The target is a DsrE family protein from a Myxococcales bacterium.

Target sequence: MQEPELQIVLLSGPEDIQRATFGMASALAAASSGITVAVVLSMRGAYWAAPHASQGTSVPEFPTVETLMHELHALDVPILACSSCVDNYCPSPVNGDGLRTLRSGVERVGLGLVAIRMASARTIVC

Starting binder sequence: GLSPSFSWFINLFMRPMMRAIEELRKELEGKPEARKIFAELLEVVRELERALEEGASEDEIRKIMRRIYRLLVKLRRAIREEQ

In silico complex, binder last:
Amino acid sequence: MQEPELQIVLLSGPEDIQRATFGMASALAAASSGITVAVVLSMRGAYWAAPHASQGTSVPEFPTVETLMHELHALDVPILACSSCVDNYCPSPVNGDGLRTLRSGVERVGLGLVAIRMASARTIVC
Amino acid sequence: GLSPSFSWFINLFMRPMMRAIEELRKELEGKPEARKIFAELLEVVRELERALEEGASEDEIRKIMRRIYRLLVKLRRAIREEQ
Repeated sequence: MQEPELQIVLLSGPEDIQRATFGMASALAAASSGITVAVVLSMRGAYWAAPHASQGTSVPEFPTVETLMHELHALDVPILACSSCVDNYCPSPVNGDGLRTLRSGVERVGLGLVAIRMASARTIVC
Repeated sequence: GLSPSFSWFINLFMRPMMRAIEELRKELEGKPEARKIFAELLEVVRELERALEEGASEDEIRKIMRRIYRLLVKLRRAIREEQ
């Protein structure tokens, strides 16, 4: 896995749709400029890792967070979810293996890797 | 045509891409590998423009955009490494 130049840590769930939308749209804009980007879903942002997560409100002129995540995944931009945050904030069912089911294209990551990348990659927190 | 949400996605992609191309063109002097990648990138951008004009499917457009992303990443890396 390549080390990203830009790490966008998304702390915001549907309760702050502007920040969540900005984080995802900024990841897309950076990727479209050829910047290697990783999106990390942490804290309430782990909400978006649920396969059926939806939003009630949208930001005018912007796609939904779900649409932005789909397009980021289509570009092969990694979307990672903090494992412990998934356990606490992701509203998805627990599988027979004891792990919550994640949205297609989202992978688990440990906070340790995220922290190491803060030392080597520009990190934006939303 | 394209769905409204996909059209907004295209708009969010195209402007930063074109700006990046303009800026990266200025950094090609003395960098033959970067120039080769840049030439390929321009070819794929023309493919995207044709696909949009001809009403290609959203999935076909996504595949072209992924190729552009990969080439832009490769180009930026080549520019840095050919110092």

All structures and effects on binding described here are computed predictions, not measurements.

## Candidate 1

Q: Would changing phenylalanine 13 to leucine and leucine 72 to alanine be a step backward for this binder?

A: Yes, predicted binding worsens greatly. In the binder's first helix, Phe13 rests against the target's Ser32 and Leu75, whereas leucine shifts to Leu28 and Ala29. In its third helix, Ala72 loses the target's Ser33 and only grazes Gly34. Both smaller side chains probably fill the interface less well, and the starting design stays.

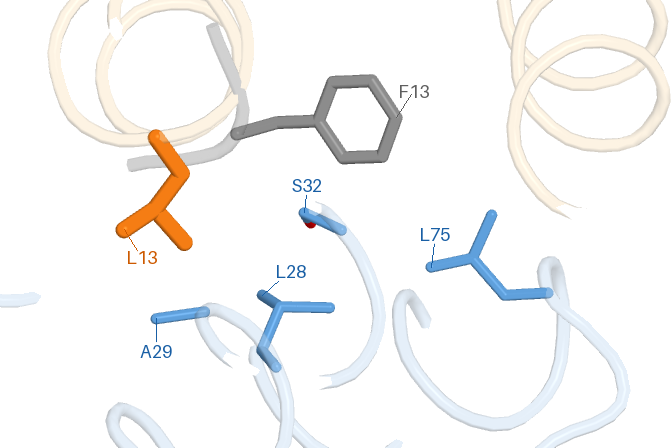
Phenylalanine 13 to leucine near the target's Leu28, Ala29, Ser32 and Leu75, with the old side chain gray, the new one orange and target residues blue. Throughout, dashed lines are the polar contacts of just the one model drawn; only those that persist from model to model count as bonds in the text.

## Candidate 2

Q: Does changing phenylalanine 13 to histidine and tyrosine 69 to valine sacrifice binding strength?

A: Yes, much of the predicted strength is sacrificed. The candidate cannot be placed reliably on the target, so its contacts are unknown. Histidine may be too polar beside the target's Leu75, or valine too short to reach the target's Ala31 from the third helix, as Tyr69 does.

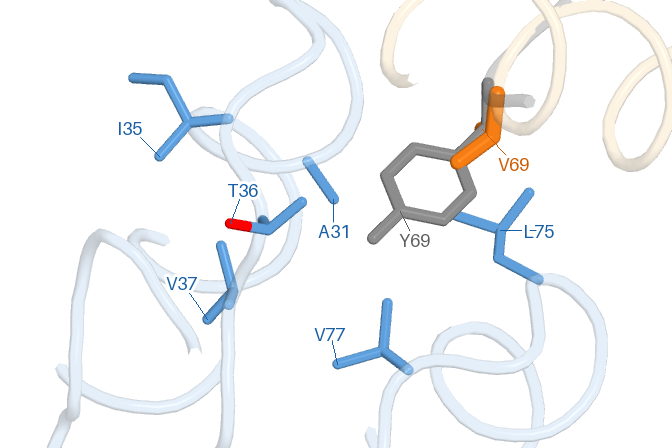
Tyrosine 69 to valine, overlaid on the earlier design's pose, near the target's Ala31, Ile35 and Leu75.

## Candidate 3

Q: Suppose someone swapped methionine 18 to tyrosine and tyrosine 69 to arginine. Would that be an upgrade?

A: Yes, a predicted upgrade, and both edits carry forward. Arg69 keeps tyrosine's contact with the target's Ala31, adds Leu75, and hydrogen bonds to the backbone of Ala31, Ile35 and Leu75. Its long chain ends in hydrogen bond donors well suited to exposed carbonyls. Binder position 18 makes no lasting contact either way, so arginine is the likelier cause, though it is not tested alone.

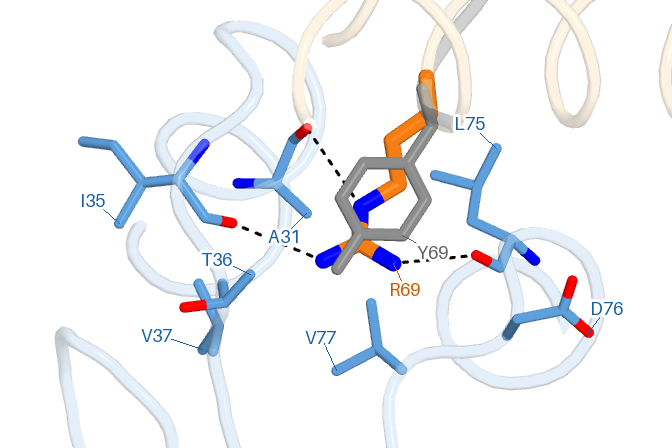
Tyrosine 69 to arginine near the target's Ala31, Ile35 and Leu75.

## Candidate 4

Q: Could changing phenylalanine 9 to histidine and arginine 80 to serine weaken the interaction?

A: Yes, it is predicted to weaken it. In the first helix, His9 gains a hydrogen bond to the target's Glu71 but loses phenylalanine's contact with Leu75. Near the end of the third helix, Ser80 gives up arginine's salt bridge to the target's Glu5. Either loss could matter.

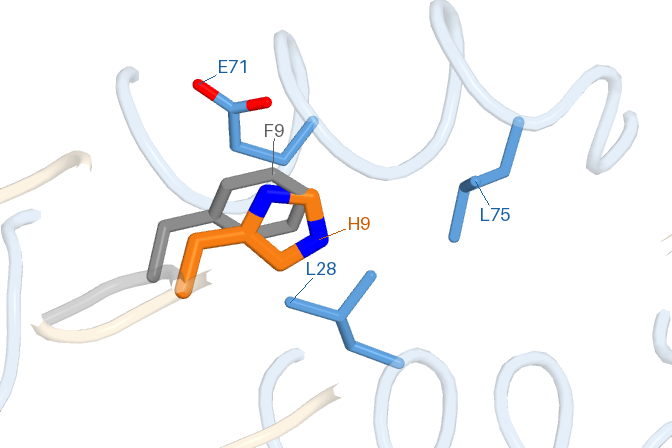
Phenylalanine 9 to histidine near the target's Leu28, Glu71 and Leu75.

## Candidate 5

Q: With arginine 66 to tyrosine and arginine 76 to glutamate, does the candidate retain, exceed or fall short of the binding of the best design so far?

A: It is predicted to fall far short, and its placement is uncertain. Both arginines lie in the third helix. Arg66 bonds to the target's Ala74 backbone and pairs with Asp76, while the binder's Arg76 bonds to the target's Ser33 backbone. Removing positive charges and adding a negative one probably suits this acidic, carbonyl-rich surface poorly.

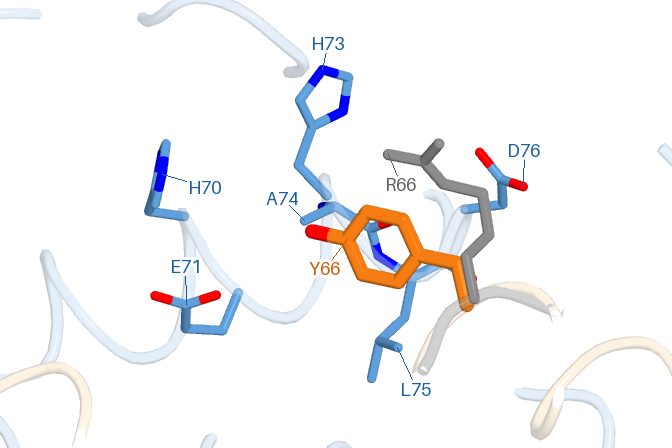
Arginine 66 to tyrosine, overlaid on the earlier design's pose, near the target's Ala74, Leu75 and Asp76.

## Candidate 6

Q: If the best design so far acquires tryptophan 8 to arginine and phenylalanine 13 to asparagine, which way would binding move?

A: Downward, by prediction. The first helix's Trp8 lies against the target's Glu61 and Pro63, while arginine merely brushes Pro63. Asn13 hydrogen bonds to the target's Ser32 but loses Leu75. That bond apparently cannot make up for the missing aromatic rings.

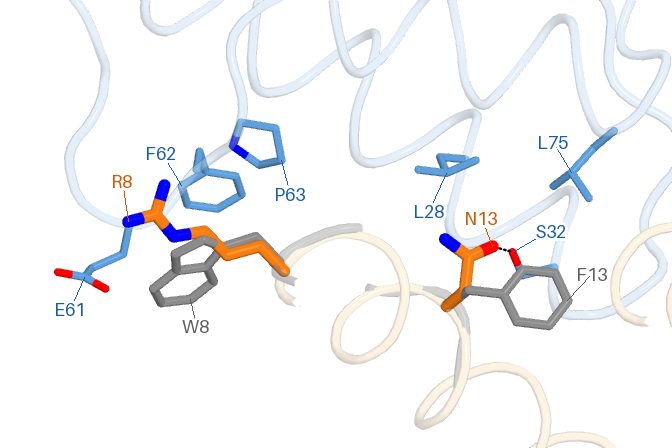
Phenylalanine 13 to asparagine and tryptophan 8 to arginine near the target's Ser32, Glu61, Pro63 and Leu75.

## Candidate 7

Q: Would changing phenylalanine 6 to tyrosine and leucine 12 to isoleucine be a step backward?

A: No, the prediction is more like standing still, and neither edit is kept. In the first helix, Tyr6 loses phenylalanine's contact with the target's Glu71. Ile12 keeps the target's Leu28 and Pro63 and adds Ala25 and Ala29. The binder's Val-sized and larger side chains all have nonpolar neighbours available here, and these mild edits seem only to redistribute the packing.

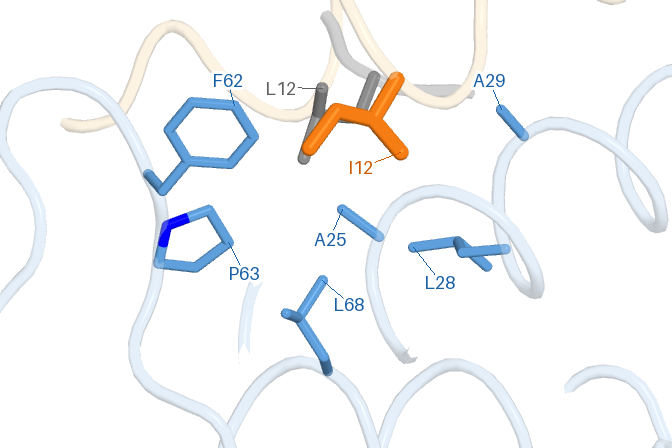
Leucine 12 to isoleucine near the target's Ala25, Leu28, Ala29 and Pro63.

## Candidate 8

Q: Does changing phenylalanine 9 to histidine and methionine 65 to isoleucine sacrifice binding strength?

A: Yes, predicted strength drops. His9 again bonds to the target's Glu71, this time losing both Leu28 and Leu75. Position 65, in the binder's third helix, only skims the target's Leu75 before and after. With histidine in both weaker candidates, a polar ring here looks unfavorable.

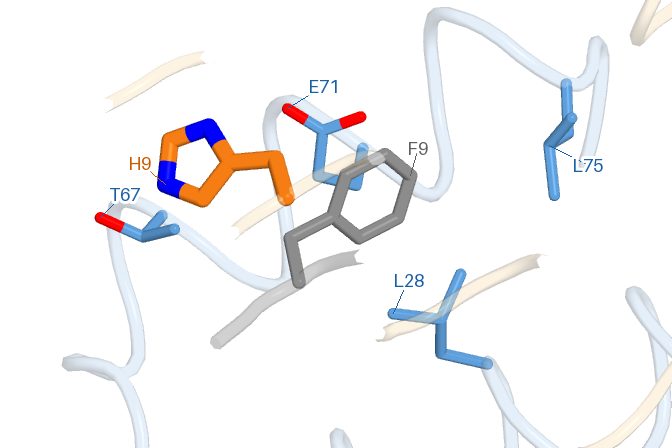
Phenylalanine 9 to histidine beside the target's Leu28, Thr67, Glu71 and Leu75.

## Candidate 9

Q: Suppose someone swapped arginine 66 to tyrosine and valine 73 to tyrosine. Would that be an upgrade?

A: No, a large predicted downgrade. Tyr66 stays against the target's Leu75 and Asp76 but loses the salt bridge and the Ala74 backbone bond. The third helix's Val73 sits on the target's Gly34 and Thr36, whereas tyrosine leaves Gly34 and reaches to Gln2. The ring may be too bulky for this close approach.

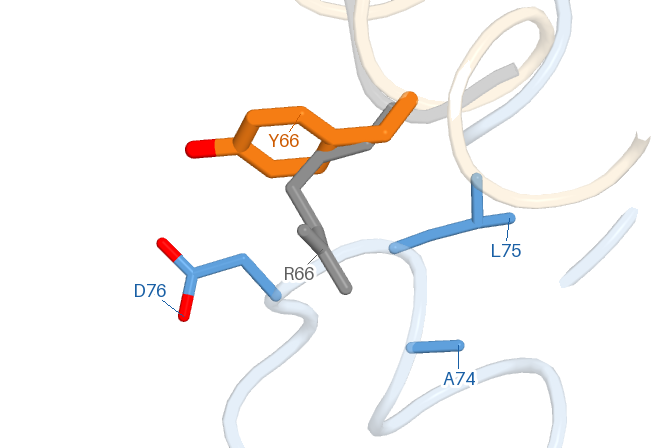
Arginine 66 to tyrosine near the target's Ala74, Leu75 and Asp76.

## Candidate 10

Q: Could changing phenylalanine 9 to valine and arginine 70 to histidine weaken the interaction?

A: Unlikely; it is predicted to strengthen it, and both edits carry forward. Val9 keeps the target's Glu71 and trades Leu28 and Leu75 for Pro63. In the third helix, His70 replaces a salt bridge to the target's Asp76 with a hydrogen bond. These contacts do not explain the gain. Since valine also gives up the leucines, histidine's trouble at position 9 may be its polarity.

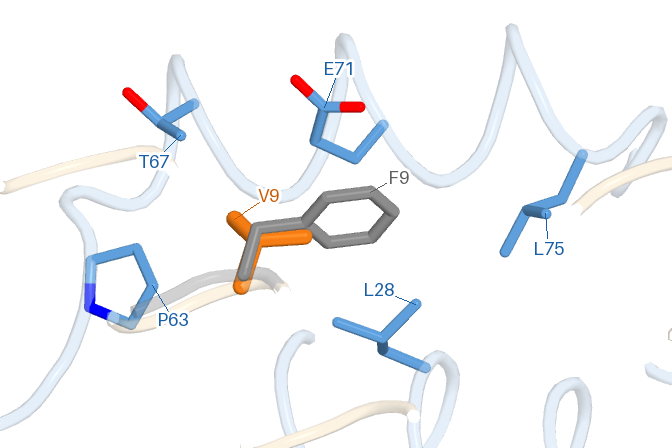
Phenylalanine 9 to valine near the target's Leu28, Pro63, Glu71 and Leu75.

## Candidate 11

Q: With serine 5 to alanine and arginine 66 to glycine, does the candidate retain, exceed or fall short of the binding of the best design so far?

A: It falls short in the prediction. Early in the first helix, Ala5 lacks the hydroxyl that bonds serine to the target's Thr67. Gly66 loses the target's Ala74 and Asp76 and hardly meets Leu75. Glycine also tends to loosen helices, which may add to the cost.

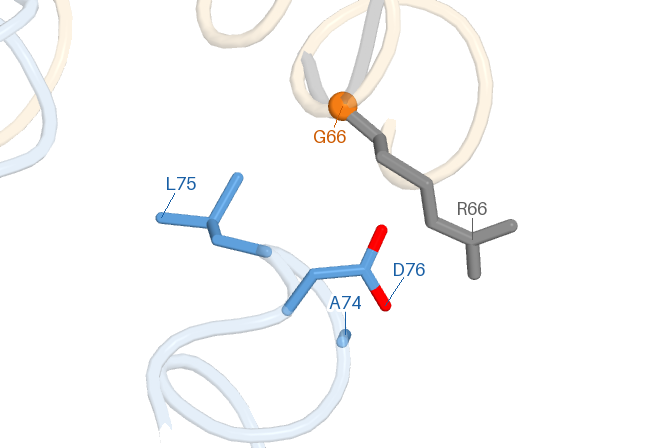
Arginine 66 to glycine near the target's Ala74, Leu75 and Asp76.

## Candidate 12

Q: If the best design so far acquires phenylalanine 6 to lysine and methionine 17 to serine, which way would binding move?

A: Sharply downward, by prediction, with no dependable placement on the target. Phe6 lies against the target's Glu71, and Met17, further along the first helix, just brushes Ser32. Such modest contacts do not explain the drop, although losing nonpolar side chains might unsettle the binder itself.

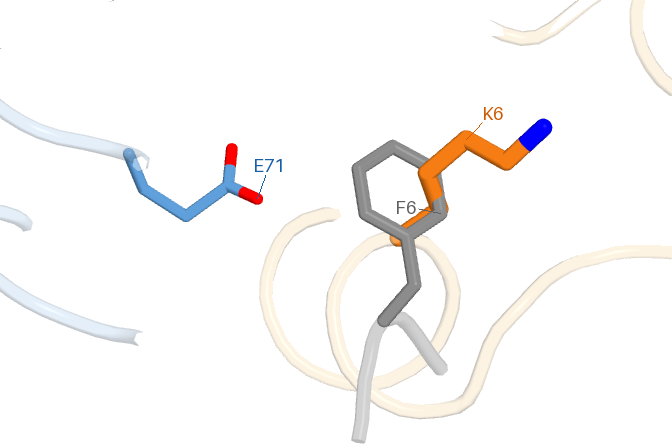
Phenylalanine 6 to lysine near the target's Glu71.

## Candidate 13

Q: Would changing serine 5 to leucine and arginine 62 to histidine be a step backward?

A: Yes, predicted binding worsens. Leu5 cannot form serine's hydrogen bond to the target's Thr67. In the third helix, His62 reaches the target's Ala74 but replaces the salt bridge to Glu71 with a hydrogen bond. Mostly uncharged, histidine is probably a poorer partner for that glutamate.

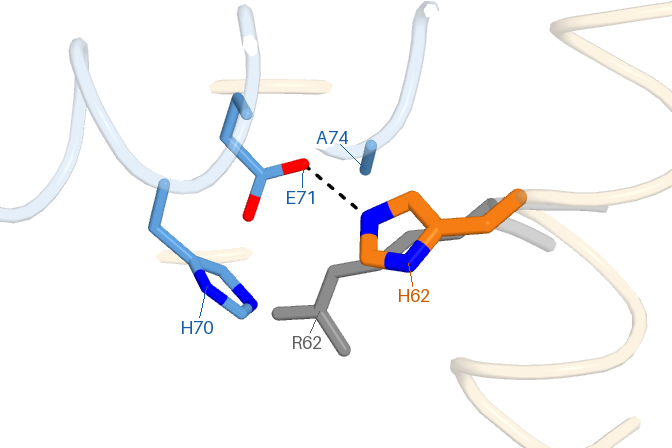
Arginine 62 to histidine near the target's His70, Glu71 and Ala74.

## Candidate 14

Q: Does changing leucine 12 to serine and arginine 62 to isoleucine sacrifice binding strength?

A: Yes, predicted strength falls steeply. Leu12 nestles against the target's Leu28 and Pro63, while small, polar serine only grazes Leu28 and Ser32. Ile62 abandons the target's Glu71 for Ala74 and Leu75. Lost hydrophobic packing and the lost salt bridge may both contribute.

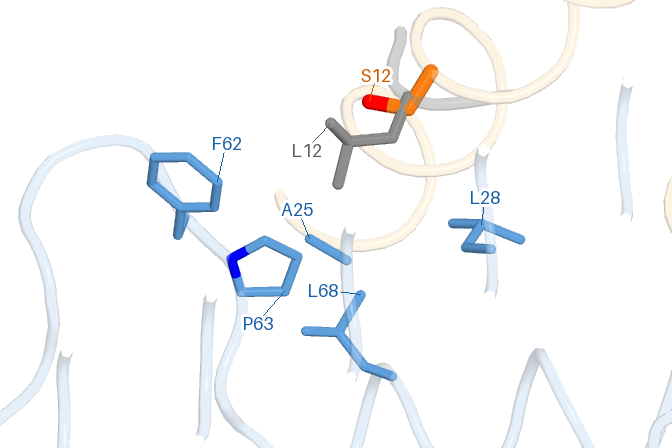
Leucine 12 to serine near the target's Ala25, Leu28 and Pro63.

## Candidate 15

Q: Suppose someone swapped valine 73 to phenylalanine and arginine 76 to tyrosine. Would that be an upgrade?

A: No, a major predicted downgrade. Phe73 keeps the target's Thr36 but loses Gly34, while Tyr76 preserves arginine's contacts with the target's Ser33 and Gly34. The binder's Arg69 also loses its bond to the target's Ile35. As in candidate 9, a ring at position 73 may crowd this loop, though the lost charge could matter too.

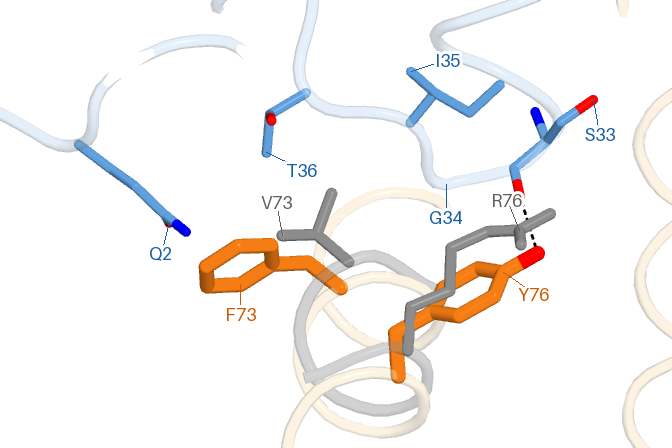
Arginine 76 to tyrosine and valine 73 to phenylalanine near the target's Ser33, Gly34, Ile35 and Thr36.

## Candidate 16

Q: Could changing leucine 12 to glutamate and leucine 72 to tyrosine weaken the interaction?

A: Yes, it is predicted to weaken it severely. Glu12 loses the target's Leu28 and Pro63, and Tyr72 moves from the target's Ser33 to Ser32 and Gly34. Taken with the serine and isoleucine results, this suggests that position 12 needs a hydrophobic side chain.

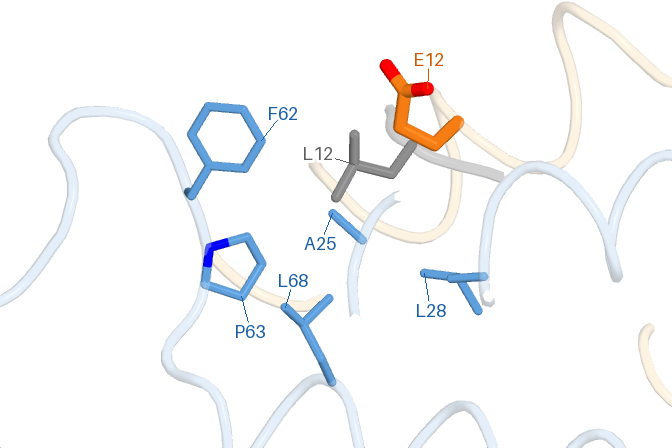
Leucine 12 to glutamate near the target's Ala25, Leu28 and Pro63.

## Candidate 17

Q: With arginine 66 to tyrosine and arginine 69 to methionine, does the candidate retain, exceed or fall short of the binding of the best design so far?

A: It is predicted to retain it, and neither edit is kept. Tyr66 trades the target's Ala74 backbone bond for a hydrogen bond to Asp76. Met69 loses arginine's backbone bonds but still lies against the target's Ala31 and Leu75. Reach and packing may therefore matter more than those bonds, and the drops in candidates 5 and 9 may owe more to their other edits than to Tyr66.

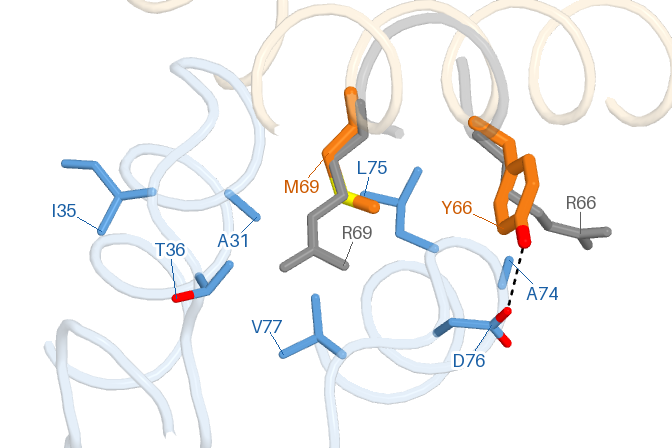
Arginine 69 to methionine and arginine 66 to tyrosine near the target's Ala31, Ala74, Leu75 and Asp76.

## Candidate 18

Q: If the best design so far acquires tryptophan 8 to tyrosine and proline 16 to methionine, which way would binding move?

A: Upward, by prediction, and both edits carry forward. Tyr8 keeps a ring on the target's Pro63 and exchanges Glu61 for Phe62. Met16 retains the target's Ala29 and Ser32 and extends to Ser33. Replacing proline may also steady the first helix, but neither edit is tested alone.

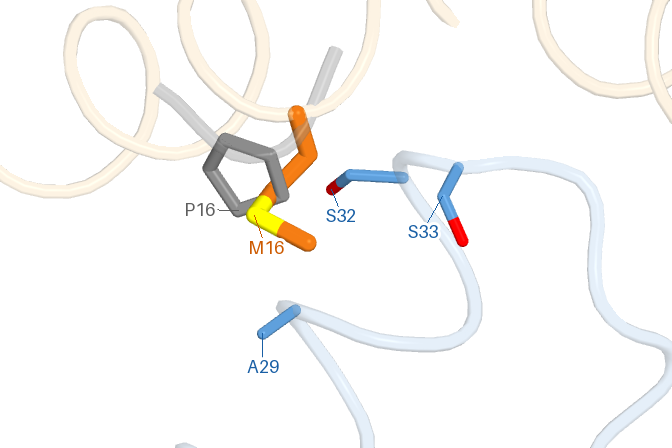
Proline 16 to methionine near the target's Ala29, Ser32 and Ser33.

## Candidate 19

Q: Would changing histidine 70 to phenylalanine and arginine 77 to threonine be a step backward?

A: No, predicted binding stands about still, and neither edit is kept. Phe70 loses histidine's hydrogen bond to the target's Asp76, which therefore seems dispensable. Position 77, in the binder's third helix, has no persistent contact before or after.

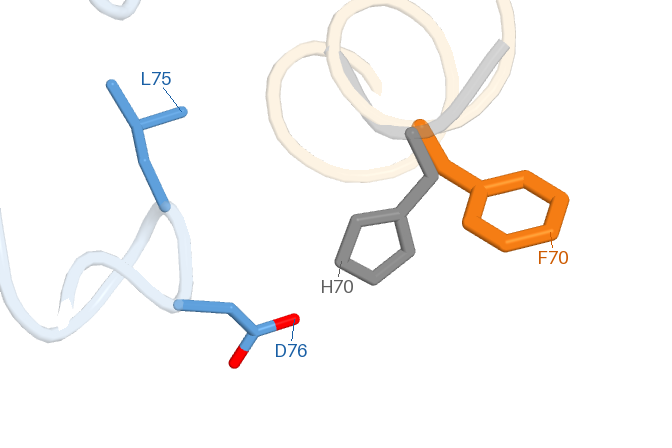
Histidine 70 to phenylalanine near the target's Leu75 and Asp76.

## What the target wants

Candidate 18 is the best overall, with a confidently modelled interface and far better predicted binding than the start. It carries tryptophan 8 to tyrosine, phenylalanine 9 to valine, proline 16 to methionine, methionine 18 to tyrosine, tyrosine 69 to arginine and arginine 70 to histidine.

Final binder sequence: GLSPSFSYVINLFMRMMYRAIEELRKELEGKPEARKIFAELLEVVRELERALEEGASEDEIRKIMRRIRHLLVKLRRAIREEQ

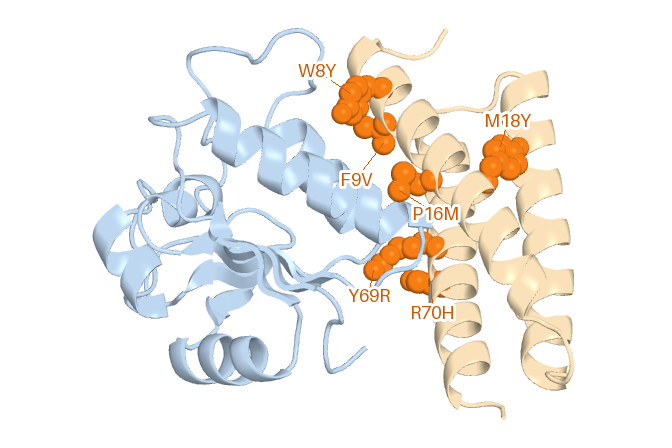
The final complex, with the target pale blue, the binder pale orange and side chains that differ from the start as orange spheres.

Because edits come in pairs, preferences at single positions are inferences. On the binder's first helix, the predictions favor a largely nonpolar face: a ring at 8 for the target's Phe62 and Pro63, valine at 9 and leucine or isoleucine at 12 by Leu28, phenylalanine at 13 for Ser32 and Leu75, and methionine at 16 across Ala29, Ser32 and Ser33. They also favor keeping serine at binder position 5 and a ring at 6.

On the third helix, they favor arginine at 62 for the target's Glu71, arginine or tyrosine at 66 by Asp76, and a long side chain at 69 reaching Ala31 and Leu75. Binder Leu72, compact Val73 and Arg76 suit the target's Ser33 to Thr36 stretch, and Arg80 pairs with its Glu5. Binder positions 70 and 77 appear tolerant.

The predictions argue against polar replacements at binder positions 9, 12 and 13, bulky rings at 72 and 73, glycine at 66, and giving up the positive charge at 62 or 76.